Tuning a helical minibinder against a bacterial Hint domain

An arginine sits on a loop at one side of this binding site, offering a partner both a positive charge and a long flank to lean on. It belongs to the target, a Hedgehog/Intein (Hint) domain-containing protein from Alphaproteobacteria, and the sequence used may be just one domain of that protein. All structures and outcomes here are computational predictions, and none comes from an assay.

Target: MKRSSRASMRHLGVLRGDGTLRCHDVVLGSARYEIDGYCTRPGEVIGSGEICMAPAELATAVGRRDLELTTEDGRVLALRFSGSRFDSRASTAHADILAGLPAEDEWRR

Starting binder: SEEELEARLNFIFRLIRRLLRILMEPGELTEEDERRVFRLIRMIFEAIEEFIRLRREAEEEEQ

Co-folded model of the target and the binder:
């Protein structure tokens, strides 16, 4: 463990599936997601992972704000893509989840 | 349990895969990509340490 981080980061699980990515109610495309959740302290859940989309659709989404992913089971995740890539052929991008993750006790279903 | 240990190992492999994806992209890393790489490396080591600790605890309970 690194000394500067006294709080343990506990892995809660993974959200995996096929969903729909939107910006302001405009569908940008179908998205396959793989998002890991973590607990940094009691009650605090954060998440990040990867989003896979057709390259043309991903290219229109990277850099936008106010993105929402609707998961396979209907959960709405606010997210942003992180990292800058100037590669319109990419089909995978890293995302940080801003809101909508399951609560700490909901991950092991 | 064996299922919990397997899940933690799978998590480690996911982190490694994500790290490799960043590193194998052509071109120079951006500052944000460098921060992601550093964060992923730290998370991988922390996850490995936790996996080893839990495995050792499980073995001690069986003895």

The binder had 63 residues, with two helices joined by a loop. In the starting model, R14, R17, R18 and R21 on its first helix formed salt bridges with an acidic patch made of the target's E34, D36 and E50. The binder's F11 and M43 packed against target Y38, and its loop residue E25 paired with that loop arginine, target R85. A script chose the mutations, and each design was made from and compared with the current lead, initially the starting binder.

Design 1. R21S, on the first helix, was expected to reduce affinity sharply. The binder's R21 had formed a salt bridge with target E50, and with serine there the complex could not be modelled with confidence. Serine is short and uncharged, so it probably could neither reach the acid nor complement it. The starting binder remained the lead.

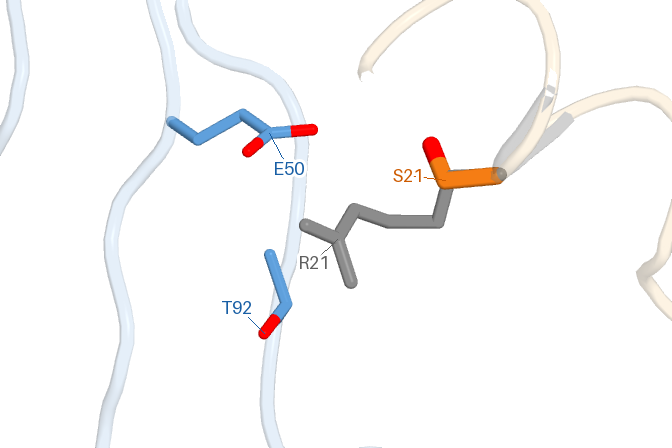
R21S laid onto the earlier design's pose near target E50 and T92, with the old side chain in gray, the new one in orange and target residues in blue. These views use one predicted model apiece and draw its polar contacts as dashes; the discussion ignores those that don't recur across predictions.

Design 2. E25S, in the binder's loop, outperformed the starting binder in silico. The glutamate had rested against target R85 and formed a salt bridge with it, whereas the serine made a backbone hydrogen bond to the same residue. Exposed salt bridges often contribute little, since water solvates both partners well, and a smaller side chain may have let the loop settle more comfortably. This became the current lead.

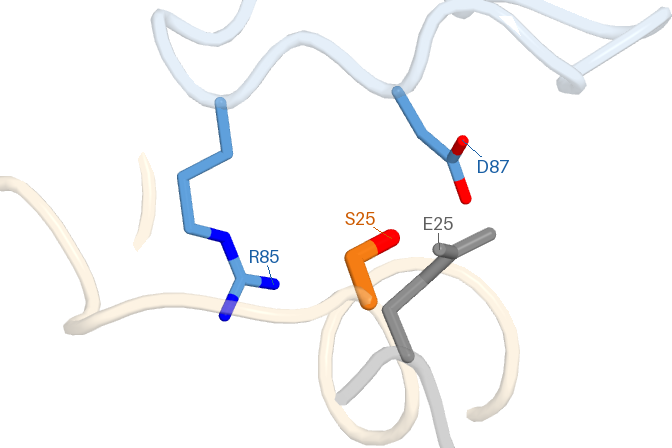
E25S with target R85 and D87.

Design 3. R21Y was far inferior to the current lead by the score. The arginine had lain against target E50 and T92 while pairing with the charge of E50, and the tyrosine version yielded no reliable binding pose. With both a small and a large neutral replacement faring badly, the position seemed to need arginine's positive charge and flexible reach. The mutation was dropped.

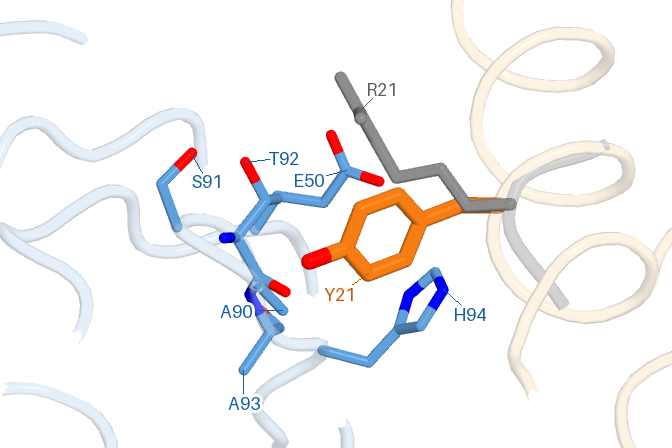
R21Y superimposed on the earlier pose, with target residues including E50, T92 and H94.

Design 4. E28V, another loop mutation, underperformed in silico and was not kept. The binder's E28 had only grazed target R85, and valine made no lasting contact with the target. Elsewhere, binder R42 lost its packing against target R6. So faint an original contact explains little, though an acid near R85 may have helped at a distance, or the branched valine may have suited the loop's shape poorly.

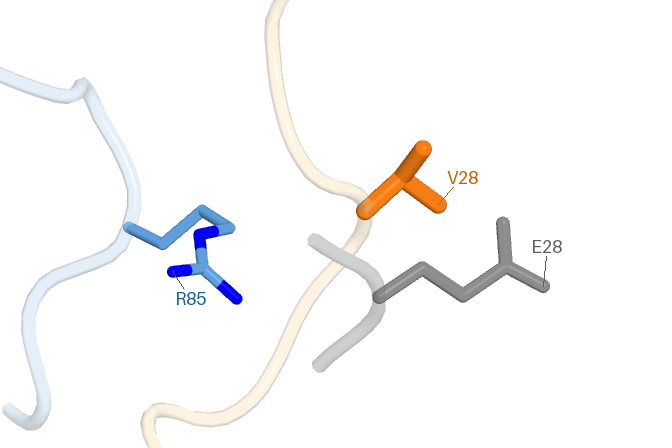
E28V beside target R85.

Design 5. With R18I, on the first helix, predicted affinity fell steeply. The binder's R18 had been central to the acidic patch, forming salt bridges with target E34 and D36, hydrogen bonding to the backbone of E34 and packing against E50. No dependable pose emerged for the isoleucine version. A hydrocarbon side chain has neither charge nor hydrogen bond donors, which would likely leave those acids without a partner. The lead was unchanged.

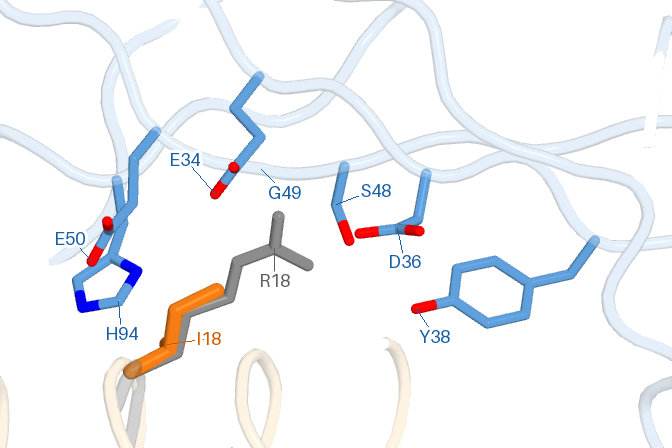
R18I placed on the earlier pose, among target residues including E34, D36 and E50.

Design 6. E32L, on the second helix, was inferior by the score. The glutamate had formed a salt bridge with target R80, although it also lay near the like charge of target D96. Leucine merely brushed target G83, and the contact between binder R42 and target R6 went missing again. Leucine apparently gave up a polar interaction without finding a hydrophobic surface in return, and E32 stayed.

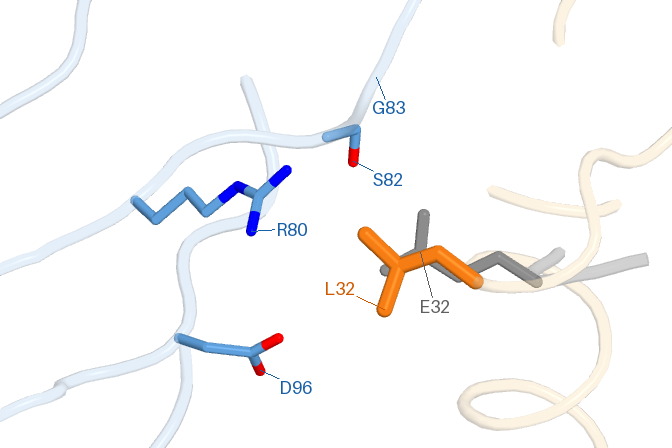
E32L with target R80, S82, G83 and D96.

Design 7. L54Q, late in the second helix, was expected to enhance affinity, and it became the current lead. Neither leucine nor glutamine kept steady contact with the target, so local contacts do not explain the gain. Farther away, binder T30 gained a hydrogen bond to target S84, which might reflect a subtle repositioning. The packing of binder R42 on target R6 vanished here too, suggesting that its loss alone had not caused the setbacks in designs 4 and 6.

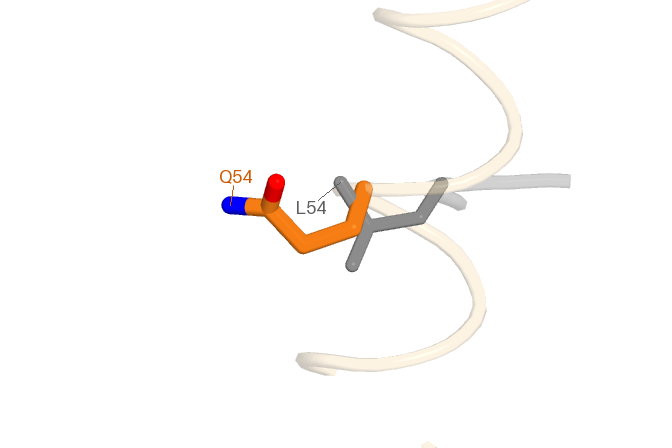
L54Q, with no target residue close enough to be drawn.

Design 8. R36L, on the second helix, outperformed the current lead in silico by a wide margin. The arginine had packed against target H94 without forming a salt bridge, while leucine packed against both H94 and S82. A compact hydrophobic side chain plausibly covered the histidine ring without the cost of shielding an unpaired charge from water. Other contacts shifted too: binder F11 traded target Y38 for M9, binder R18 picked up target G49, and binder E32 settled against target G83. The leucine was carried forward.

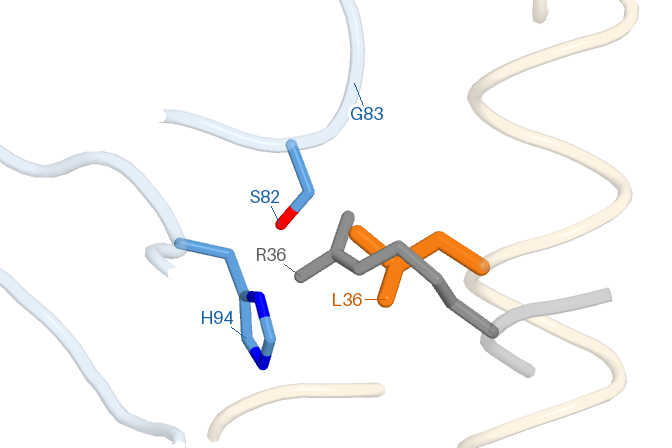
R36L with target S82, G83 and H94.

Design 9. R14H, on the first helix, underperformed badly in silico. The binder's R14 had packed against target V14 and E34 and formed a salt bridge with D36, despite the nearby positive charge of target R16. With histidine, the model found no convincing way to dock the binder. Histidine is shorter and mostly uncharged at neutral pH, so losing the bridge probably outweighed any relief from repulsion. The lead kept its arginine.

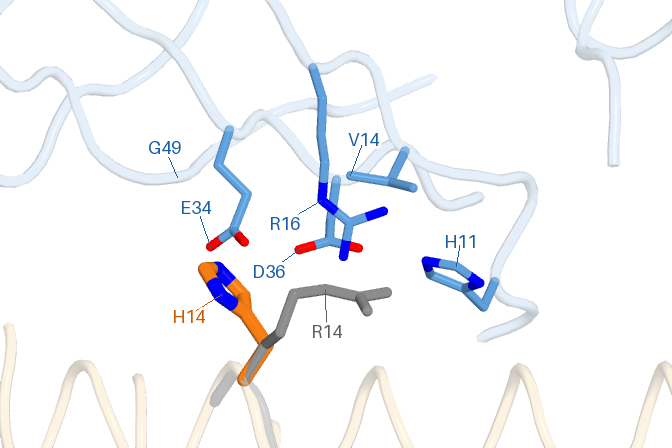
R14H overlaid on the earlier pose, with target residues including V14, R16, E34 and D36.

Design 10. R8Q, early in the first helix, was superior by the score and took over as the current lead. The arginine had made only glancing contact with target R10 and H11, whereas glutamine hydrogen bonded to the backbone of target M9 and H11. A neutral amide can both donate and accept hydrogen bonds, which likely suited this strand better than another positive charge near R10. Binder F11 also regained target Y38, binder R14 gained a hydrogen bond to target H11, and binder E50 packed against target R10. Binder R18, meanwhile, lost its bond to the backbone of target E34.

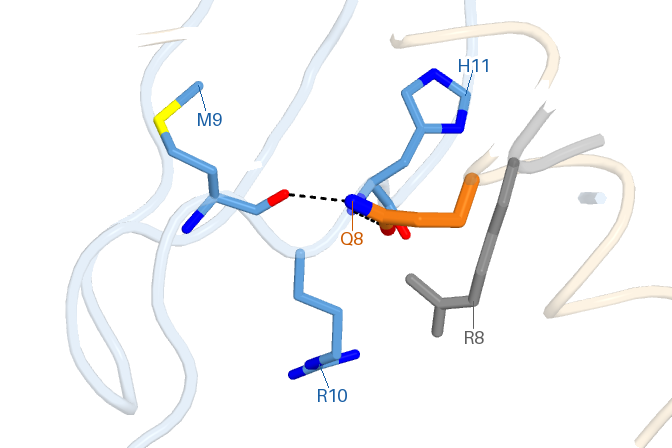
R8Q with target M9, R10 and H11.

Design 11. E46A, on the second helix, left predicted affinity about where it was. The glutamate had hydrogen bonded to target S8 and packed against M9, and alanine hardly reached either. Those contacts apparently added little on balance, or alanine's strong preference for helices made up for them. The lead stayed as it was.

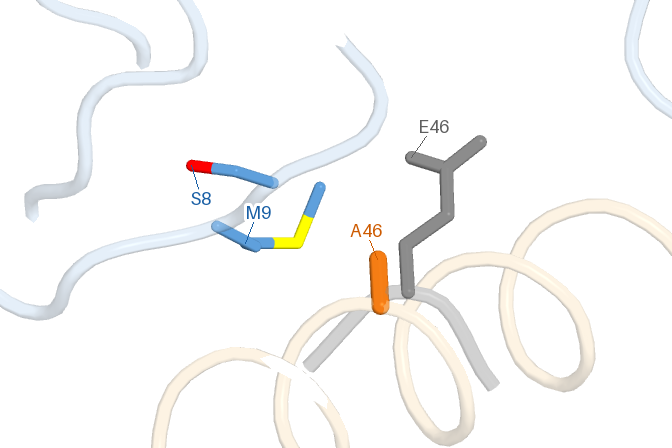
E46A with target S8 and M9.

Design 12. E46L roughly matched the current lead in silico. Leucine kept the packing against target M9 but could not make the hydrogen bond to S8. With acidic, small and larger hydrophobic residues all faring alike, this looked like a tolerant position, and E46 was retained.

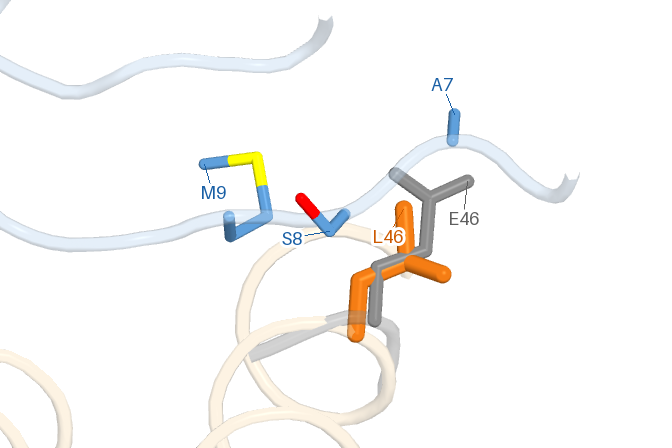
E46L with target A7, S8 and M9.

Design 13. E32Q was about level with the current lead by the score and was not adopted. By now the binder's E32 was packing against target G83 and hydrogen bonding to its backbone, with no salt bridge to R80. Glutamine bonded to the backbone of target S82 instead and packed against both S82 and G83. Together with the leucine result, obtained on an earlier lead, this suggested that hydrogen bonding mattered more here than negative charge.

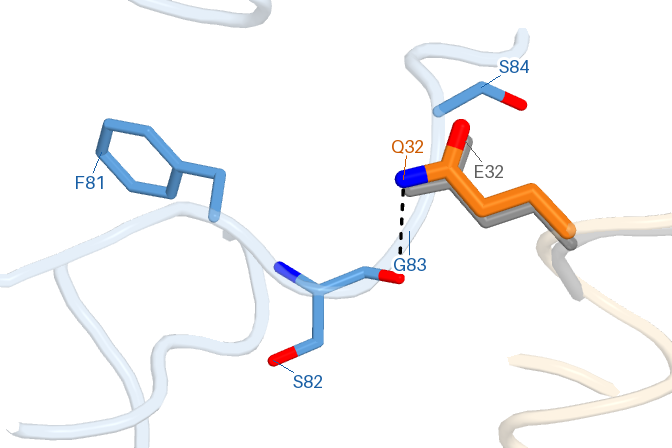
E32Q with target F81, S82, G83 and S84.

Design 14. A47G, on the second helix, was expected to have little effect on affinity. Alanine and glycine each made only marginal contact with target M9, so removing the methyl group changed little at the interface. Glycine tends to destabilize helices, but no such cost was evident in the outcome. The lead kept A47.

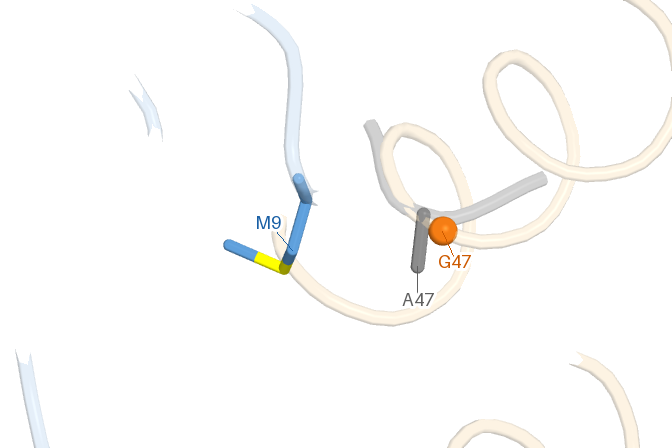
A47G near target M9.

Design 15. R18K was expected to reduce affinity greatly. Lysine still packed against target G49 and E50, but the salt bridges to target E34 and D36 were gone. Neighboring contacts suffered as well, with binder R14 no longer packing against target E34, nor binder R21 against target E50 and T92. Isoleucine had removed the charge and lysine preserved it, yet both fared poorly. The likely requirement was arginine's broad, flat guanidinium group, which can span neighboring acids, and R18 stayed.

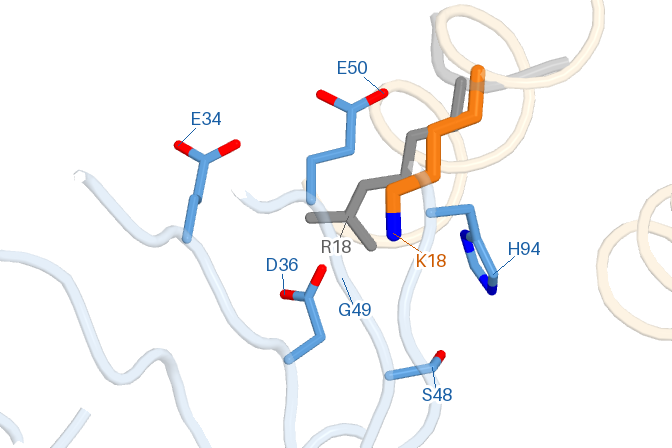
R18K with target residues including E34, D36, G49 and E50.

Design 16. S25R performed much like the current lead in silico and did not replace it. Serine had packed against target R85 and made a backbone hydrogen bond to it, while arginine packed against target F86 instead. The new contact may have offset the lost ones. Since a long side chain was tolerated, the gain in design 2 perhaps owed more to removing glutamate than to serine's small size.

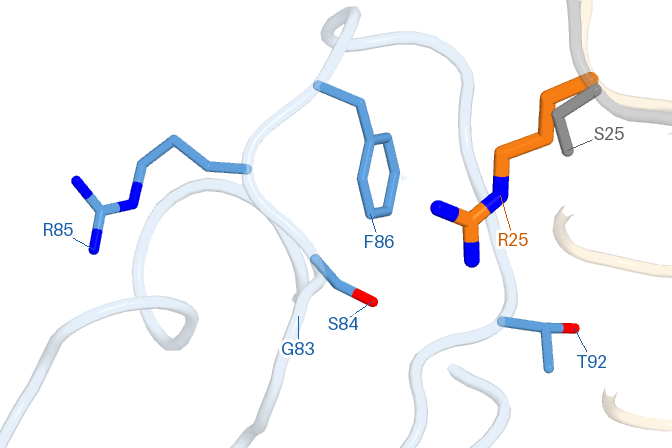
S25R with target residues including S84, R85 and F86.

The best binder overall was design 10, carrying R8Q+E25S+R36L+L54Q. It was far superior to the starting binder by the score, and its interface was predicted with confidence.

Final binder: SEEELEAQLNFIFRLIRRLLRILMSPGELTEEDERLVFRLIRMIFEAIEEFIRQRREAEEEEQ

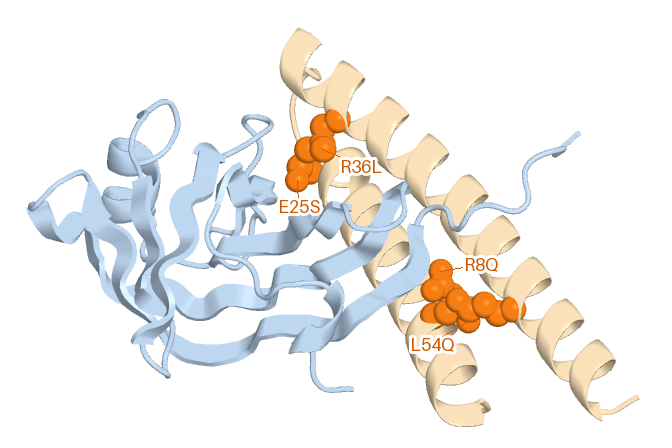
The whole final complex, with the target in pale blue, the binder in pale orange and the side chains that differ from the start as orange spheres.

For this target, the predictions favor arginines at binder positions 14, 18 and 21, facing the target's acidic E34, D36 and E50. Every replacement tried at those positions was heavily penalized, even lysine at 18. Around that core, they favor leucine at binder position 36 against target H94, glutamine at 8 along the backbone of target M9 and H11, and a hydrogen bonding side chain at 32 near target S82 and G83. Binder F11 and M43 packed against target M9 and Y38 in the final model, and binder R17 and R39 added salt bridges, but none of these was tested.

Target R85 was held by backbone hydrogen bonds from binder residues 25 to 28 and a salt bridge from binder D33. In that loop, the predictions favor serine or arginine at 25 over the original glutamate. Away from the interface, they prefer glutamine to leucine at 54, while 46 and 47 tolerated the changes tried. What they argue against is disturbing the core arginines, placing valine at 28 or leucine at 32, and returning to arginine at 8 or 36, where it had no acid to pair with.